The starting design was a 68-residue minibinder modelled against the conjugative transposon protein TcpC from Bacillota.

Target sequence, possibly a single domain of the protein: MQNPTLAPAVEKSDYEPKTPETDASVDADTVNDATAFLETFFKLYPTATEKELAYYVSGNVLEPIGRDYLYSELVNPVFTKDGDNVKVKVAVKFLDNQTKATQVSQYELVLHKDSNWKIVG

Starting binder sequence: GEDLGSSTMYIDRERHRIYWDYEVSPKQESLIYFSYDPNGSLEEQLRRYQAIFEELAREDRERAARQQ

Modelled complex:
């Protein structure tokens, strides 16, 4: 009973911010900049209104969720180049302050930076 | 199995946690877990947490369906 299906090798300490991907690697400065953006966004996202989301998200790519969640960490983010954009696959860990549940949600996002980063897909 | 809304529940009695691993959409899975009080009734806490899980999972699935 001690072998949860979702206790795979996903660990924060194994993150390698400069691990090259096959044919679409992203430089380290971009990875660090995009990571900082994602941490900022996911701290806001649980309680963000539609109006607040418009600063970070283009169109209706992500909808408000309206939950009293505390962002905990990004888990093993993987960035790849997508033309002028950056694609990221990441799991995000949240704590639900009301129930004390922990939720691990998986995201696949497309990021674009003009002056500031935005989630565009 | 192949039905929408599949989920698997596990109890970790050493850490006093109840886990739900569930499918949000055909391409997305998620995990929720709760810490339970080992000195209280497990059956009562499981019923309460299961009700909370079901509501959260329903909301996640509905949101994922709209974003497709």

All structures and outcomes described here were computed, with no binding measurements behind them.

The binder's third strand lay alongside a target strand, with backbone hydrogen bonds joining binder L31 to target V104 and binder Y33 to target T102. Binder I32 and F34 rested against target Q103 and A101, respectively. On the binder's helix, I52 met target T99, L56 contacted target R67, and R63 lay against target I65. Binder E59 and D60 both formed salt bridges with target R67, whose positive charge also sat near that of binder R63.

## Candidate 1: L31D

L31D was predicted to be deleterious. In the binder's third strand, leucine had both paired its backbone with target V104 and packed against it. With aspartate, no reliable binding arrangement emerged. A short, charged side chain probably suited both the strand and its nonpolar neighbour poorly. The starting design remained the parent sequence.

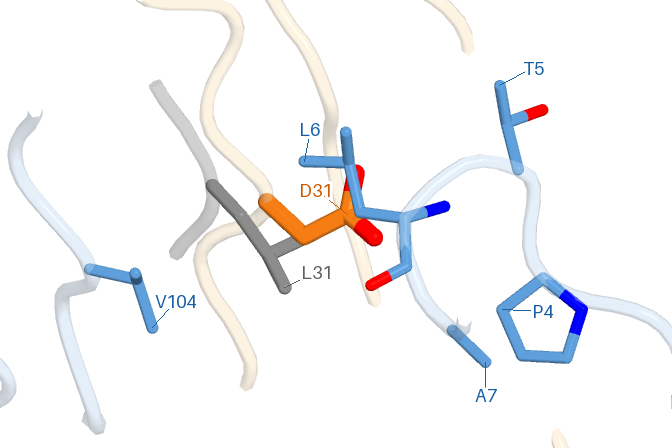
L31D laid onto the earlier pose, with the old side chain gray, the new one orange, and target residues, including L6 and V104, blue. The close-ups each come from a single predicted structure, whose polar contacts are dashed; the discussion ignores those that don't recur across predictions.

## Candidate 2: E29K

With E29K, predicted affinity increased sharply. Glutamate in the binder's third strand had only grazed target Q106, whereas lysine formed a backbone-to-backbone hydrogen bond with it, extending the strand pairing. The binder shifted: its R63 bonded to the backbone of target P64, and its Q67 reached target L62 and the backbone of target E63, although its L31 stopped packing against target V104. Because the new bond at position 29 involved only main-chain atoms, lysine probably helped indirectly. This candidate became the parent sequence.

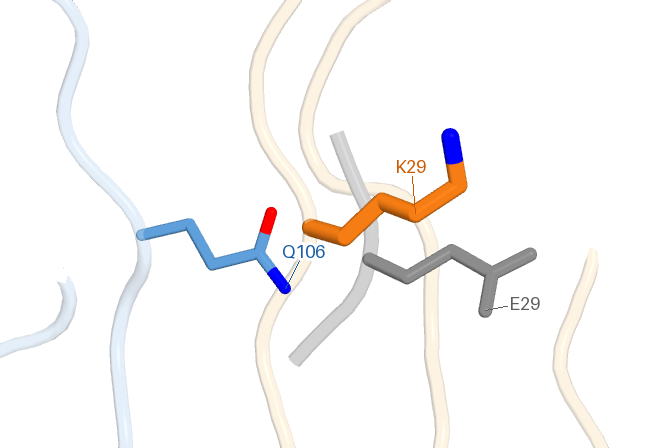
The binder change E29K beside target Q106.

## Candidate 3: Q28E

Q28E scored above the parent sequence. Glutamine at this strand position had merely brushed target Q106 and Y107, while glutamate settled against Y107. Elsewhere, binder R63 lost its bond to target P64 but also moved clear of the like charge on target R67. Closer packing and reduced repulsion may both have contributed. Q28E was carried forward alongside E29K.

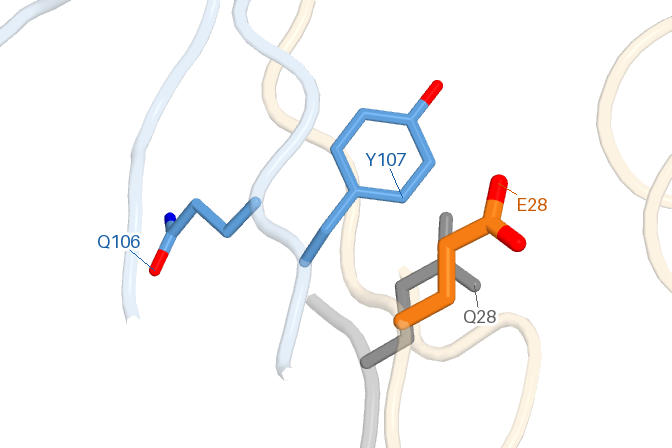
The binder change Q28E with target Q106 and Y107.

## Candidate 4: K29N

Predicted affinity decreased steeply with K29N. Lysine had supported the backbone pairing with target Q106, but the asparagine variant could not be placed with confidence. Asparagine offers the same backbone groups, so the side chain apparently mattered even at a main-chain contact. Lysine was kept.

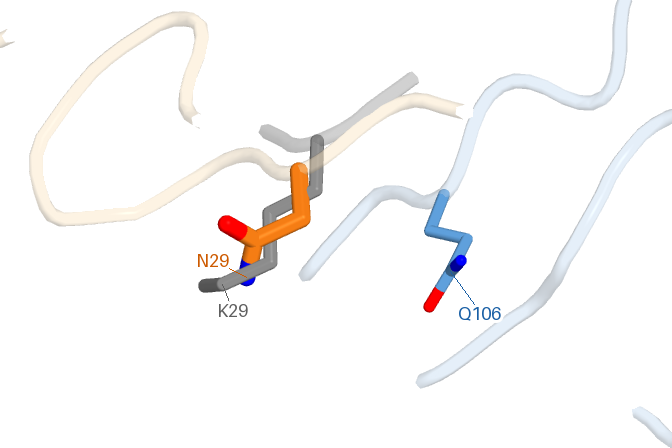
K29N superimposed on the earlier pose, next to target Q106.

## Candidate 5: Q67R

Q67R, in the binder's C-terminal tail, scored far below the parent sequence. Glutamine had nestled against target V61, L62 and E63, hydrogen bonding to the backbones of V61 and E63. Arginine only skimmed target N60 and E63. The pose shifted, binder R66 and Q68 lost their bonds to this target loop, and binder R63 again approached target R67. Arginine is longer and its side chain cannot accept hydrogen bonds, which may explain the poor fit. The change was dropped.

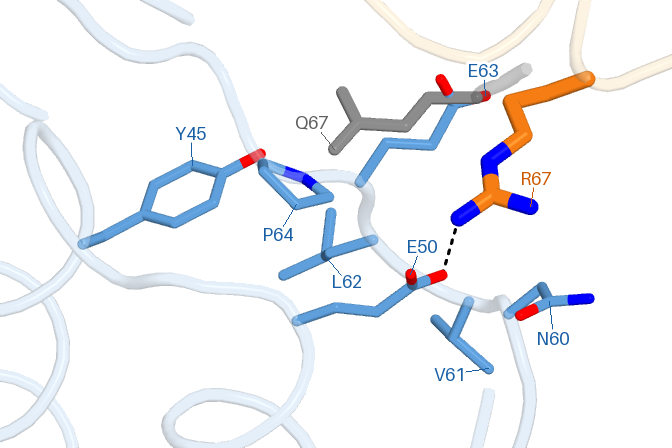
The binder change Q67R with target Y45, E50 and the loop from N60 to P64.

## Candidate 6: K27R

K27R was predicted to be neutral. Although the pose shifted, this loop residue just before the binder's third strand kept its backbone hydrogen bond with target E108. One long, positive side chain seemed to serve as well as the other, and the parent sequence stayed as it was.

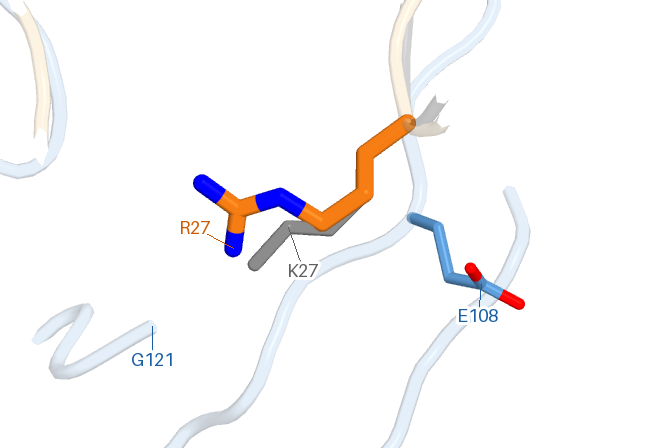
K27R near target E108 and G121, with the old binder laid onto the new pose.

## Candidate 7: E2P

E2P left predicted affinity essentially unchanged. The pose moved, but neither glutamate nor proline made a lasting target contact from the binder's N-terminal loop. That separation from the interface probably explained why losing a charge and stiffening the backbone mattered so little. The change was not retained.

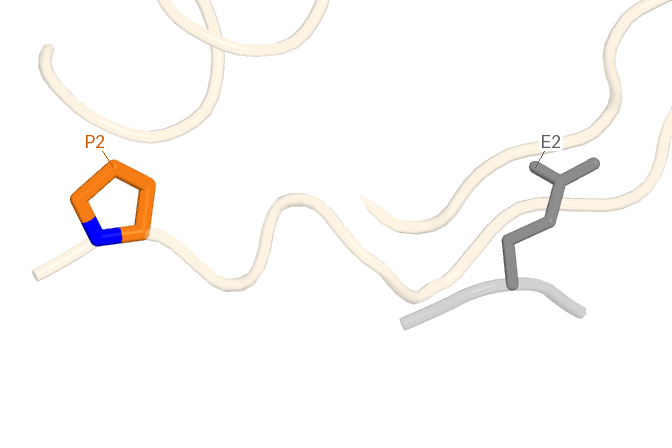
E2P with the old binder laid onto the new pose and no target residue near enough to draw.

## Candidate 8: E28M

E28M was predicted to be strongly deleterious. Methionine still lay against target Y107, as glutamate had, but neighbouring binder K27 lost its backbone bond to target E108. Binder R66 and Q68 also let go of target N60, and binder R63 came near the positive target R67. Contact with the tyrosine was apparently insufficient, and glutamate may have helped position the whole binder. It stayed in place.

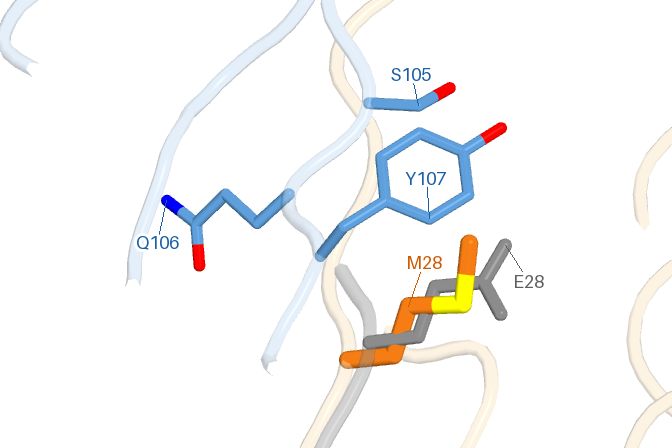
E28M beside target S105, Q106 and Y107, with the old binder overlaid on the new pose.

## Candidate 9: E59R

The charge reversal E59R brought a large decrease in predicted affinity. Glutamate on the binder's helix had formed a salt bridge with target R67, and the arginine variant had no dependable pose. Turning an attraction into a repulsion was the likely cause, and the change was discarded.

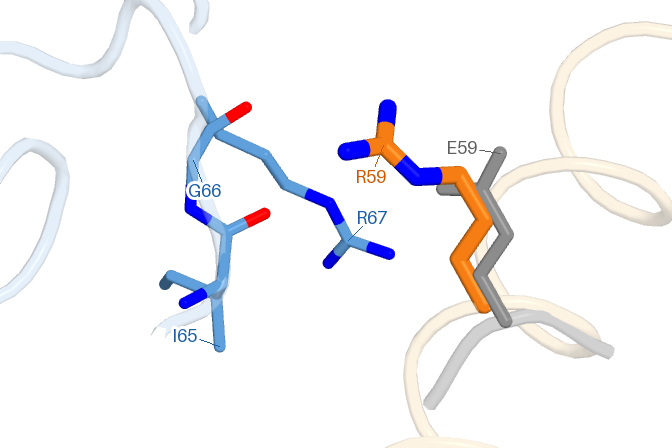
E59R placed on the earlier pose, with target I65, G66 and R67.

## Candidate 10: Q67Y

Q67Y scored below the parent sequence. Tyrosine leaned on target N60 and E63 but lacked glutamine's hydrogen bonds to the loop backbone. In the shifted pose, binder I52 left target T99, and binder R66 and Q68 lost their bonds to target N60. Together with Q67R, this suggested that a larger side chain could not substitute for a well-placed amide. Glutamine was retained.

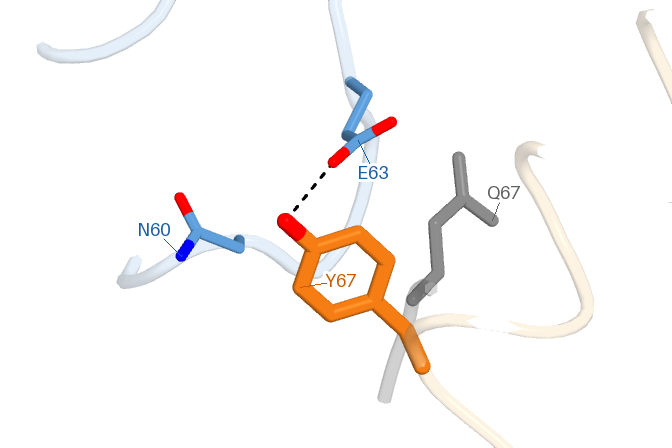
Q67Y near target N60 and E63, with the old binder laid onto the new pose.

## Candidate 11: K29T

With K29T, predicted affinity decreased greatly. Where lysine had paired with target Q106, threonine gave no trustworthy model of the complex. Threonine generally favors strands and asparagine does not, so strand preference alone could not explain why both fared badly. Their shared shortness was one possible reason. The parent sequence kept lysine.

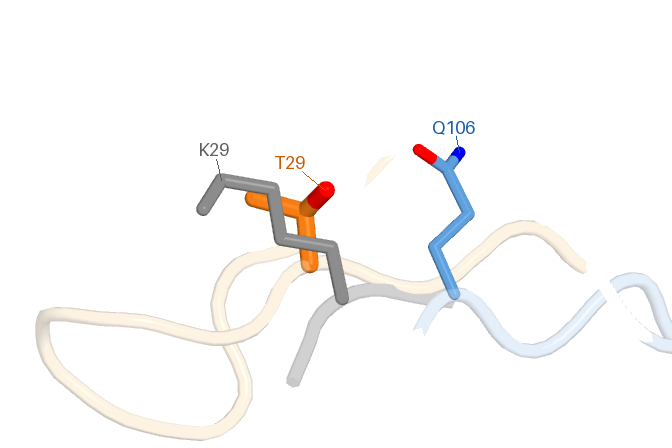
K29T overlaid on the earlier pose, beside target Q106.

## Candidate 12: S30T

S30T scored about level with the parent sequence. Serine in the binder's third strand had hydrogen bonded to target Q103, while threonine packed against that residue and bonded to target S105 instead. Keeping a hydroxyl and adding a methyl group appeared to be an even trade. The change was not carried forward.

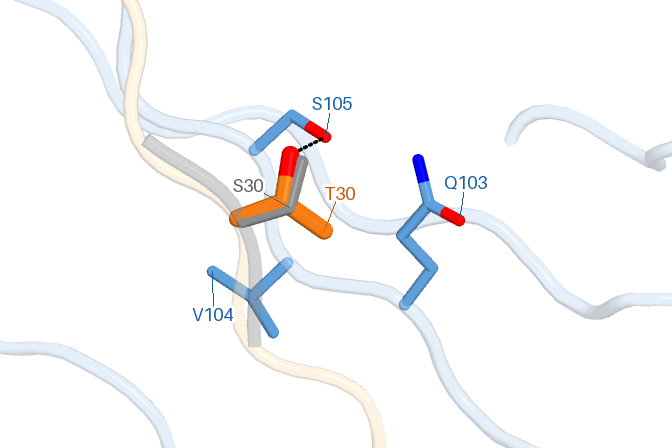
S30T with target Q103, V104 and S105, and the old binder superimposed on the new pose.

## Candidate 13: R63Y

R63Y was predicted to be highly deleterious. From the binder's helix, arginine had lain against target E63 and I65, whereas the tyrosine variant found no convincing placement. A flexible chain with a positive tip plausibly suited this mixed acidic and nonpolar patch better than a rigid, neutral ring. Arginine remained.

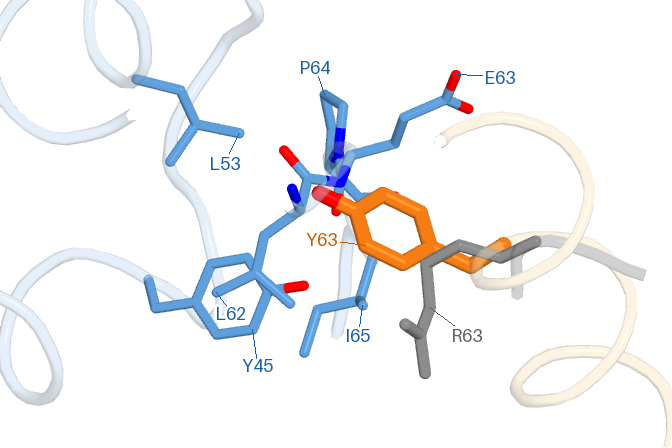
The binder change R63Y on the earlier pose, among target residues including Y45, E63 and I65.

## Candidate 14: K29H

Predicted affinity held steady with K29H. Histidine preserved the backbone bond with target Q106 and also packed against it. Since histidine is usually mostly uncharged, a full positive charge seemed unnecessary here. The variants together hinted at a preference for a fairly large, nonacidic side chain, though the contacts did not establish why. Lysine stayed in the parent sequence.

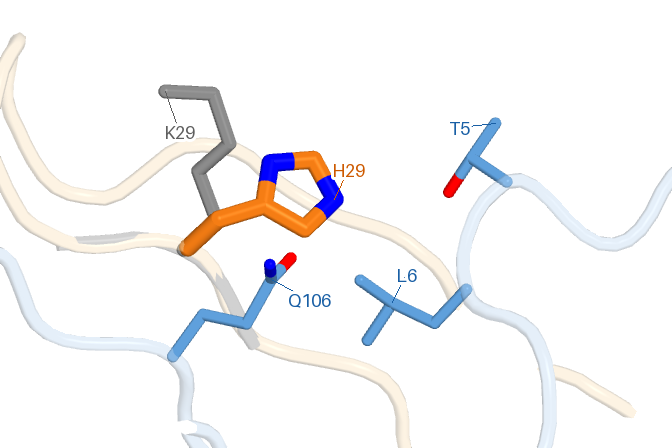
The binder change K29H with target T5, L6 and Q106.

## Candidate 15: R66V

R66V scored far below the parent sequence. At the end of the binder's helix, arginine had made a salt bridge with target E63 and a backbone hydrogen bond with target N60. With valine, the binder's position became uncertain. Valine cannot form the salt bridge and is poorly suited to helices, and either could have contributed. The change was rejected.

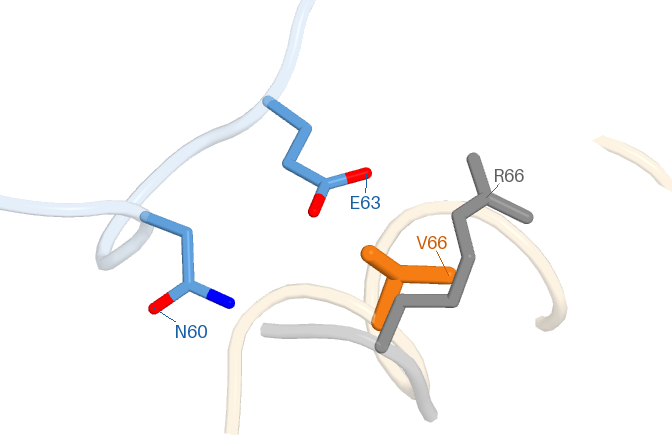
R66V laid onto the earlier pose, near target N60 and E63.

## Candidate 16: L56Q

L56Q, in the binder's helix, was predicted to be neutral. Glutamine kept leucine's packing against target R67 but lost the backbone hydrogen bond to it, bonding instead to target Y69 and Q103. Binder K29 also gained packing with target Q106. The new contacts may only have offset the lost bond and the cost of removing water from an amide. Leucine was kept.

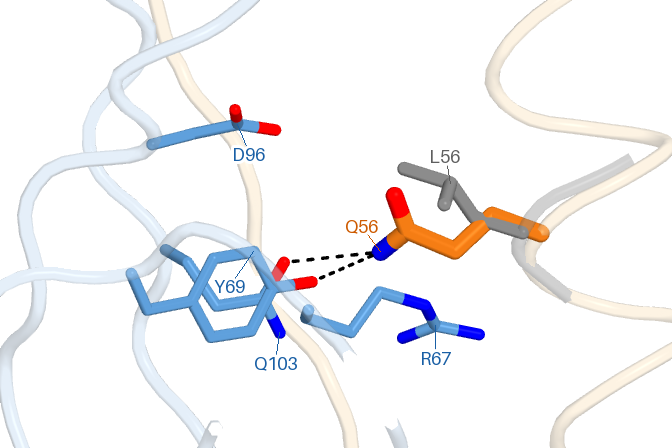
The binder change L56Q with target R67, Y69, D96 and Q103.

## The final design and what the predictions favored

The best design carried E29K and Q28E. It scored far above the starting design, and its interface was predicted with confidence.

Final binder sequence: GEDLGSSTMYIDRERHRIYWDYEVSPKEKSLIYFSYDPNGSLEEQLRRYQAIFEELAREDRERAARQQ

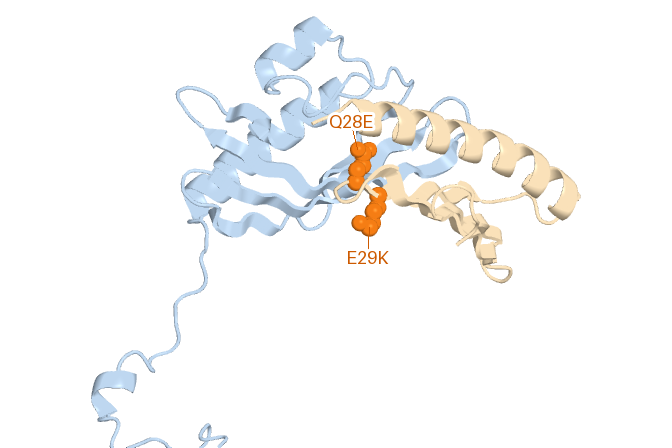
The whole final complex, with the target pale blue, the binder pale orange, and the side chains changed by Q28E and E29K as orange spheres.

The predictions favored a binder whose residues 27 to 33 paired along the target backbone from E108 to T102. In that binder stretch, they preferred glutamate at 28 against target Y107, lysine or histidine at 29 opposite target Q106, and nonpolar leucine over aspartate at 31. Methionine at 28 was disfavored, as were glutamate, asparagine and threonine at 29. Either lysine or arginine served at 27, and either serine or threonine at 30.

The other half of the modelled interface joined the binder's helix and tail to the target loop from N60 to R67. Binder position 56 accepted leucine or glutamine. The favored design kept acidic residues at binder 59 and 60 facing target R67, although only 59 was varied, along with arginines at binder 63 and 66 beside target E63 and glutamine at binder 67 to bond with the loop backbone. On this side of the binder, the predictions argued against reversing the charge at 59, exchanging those arginines for tyrosine at 63 or valine at 66, and putting a bulkier residue at 67.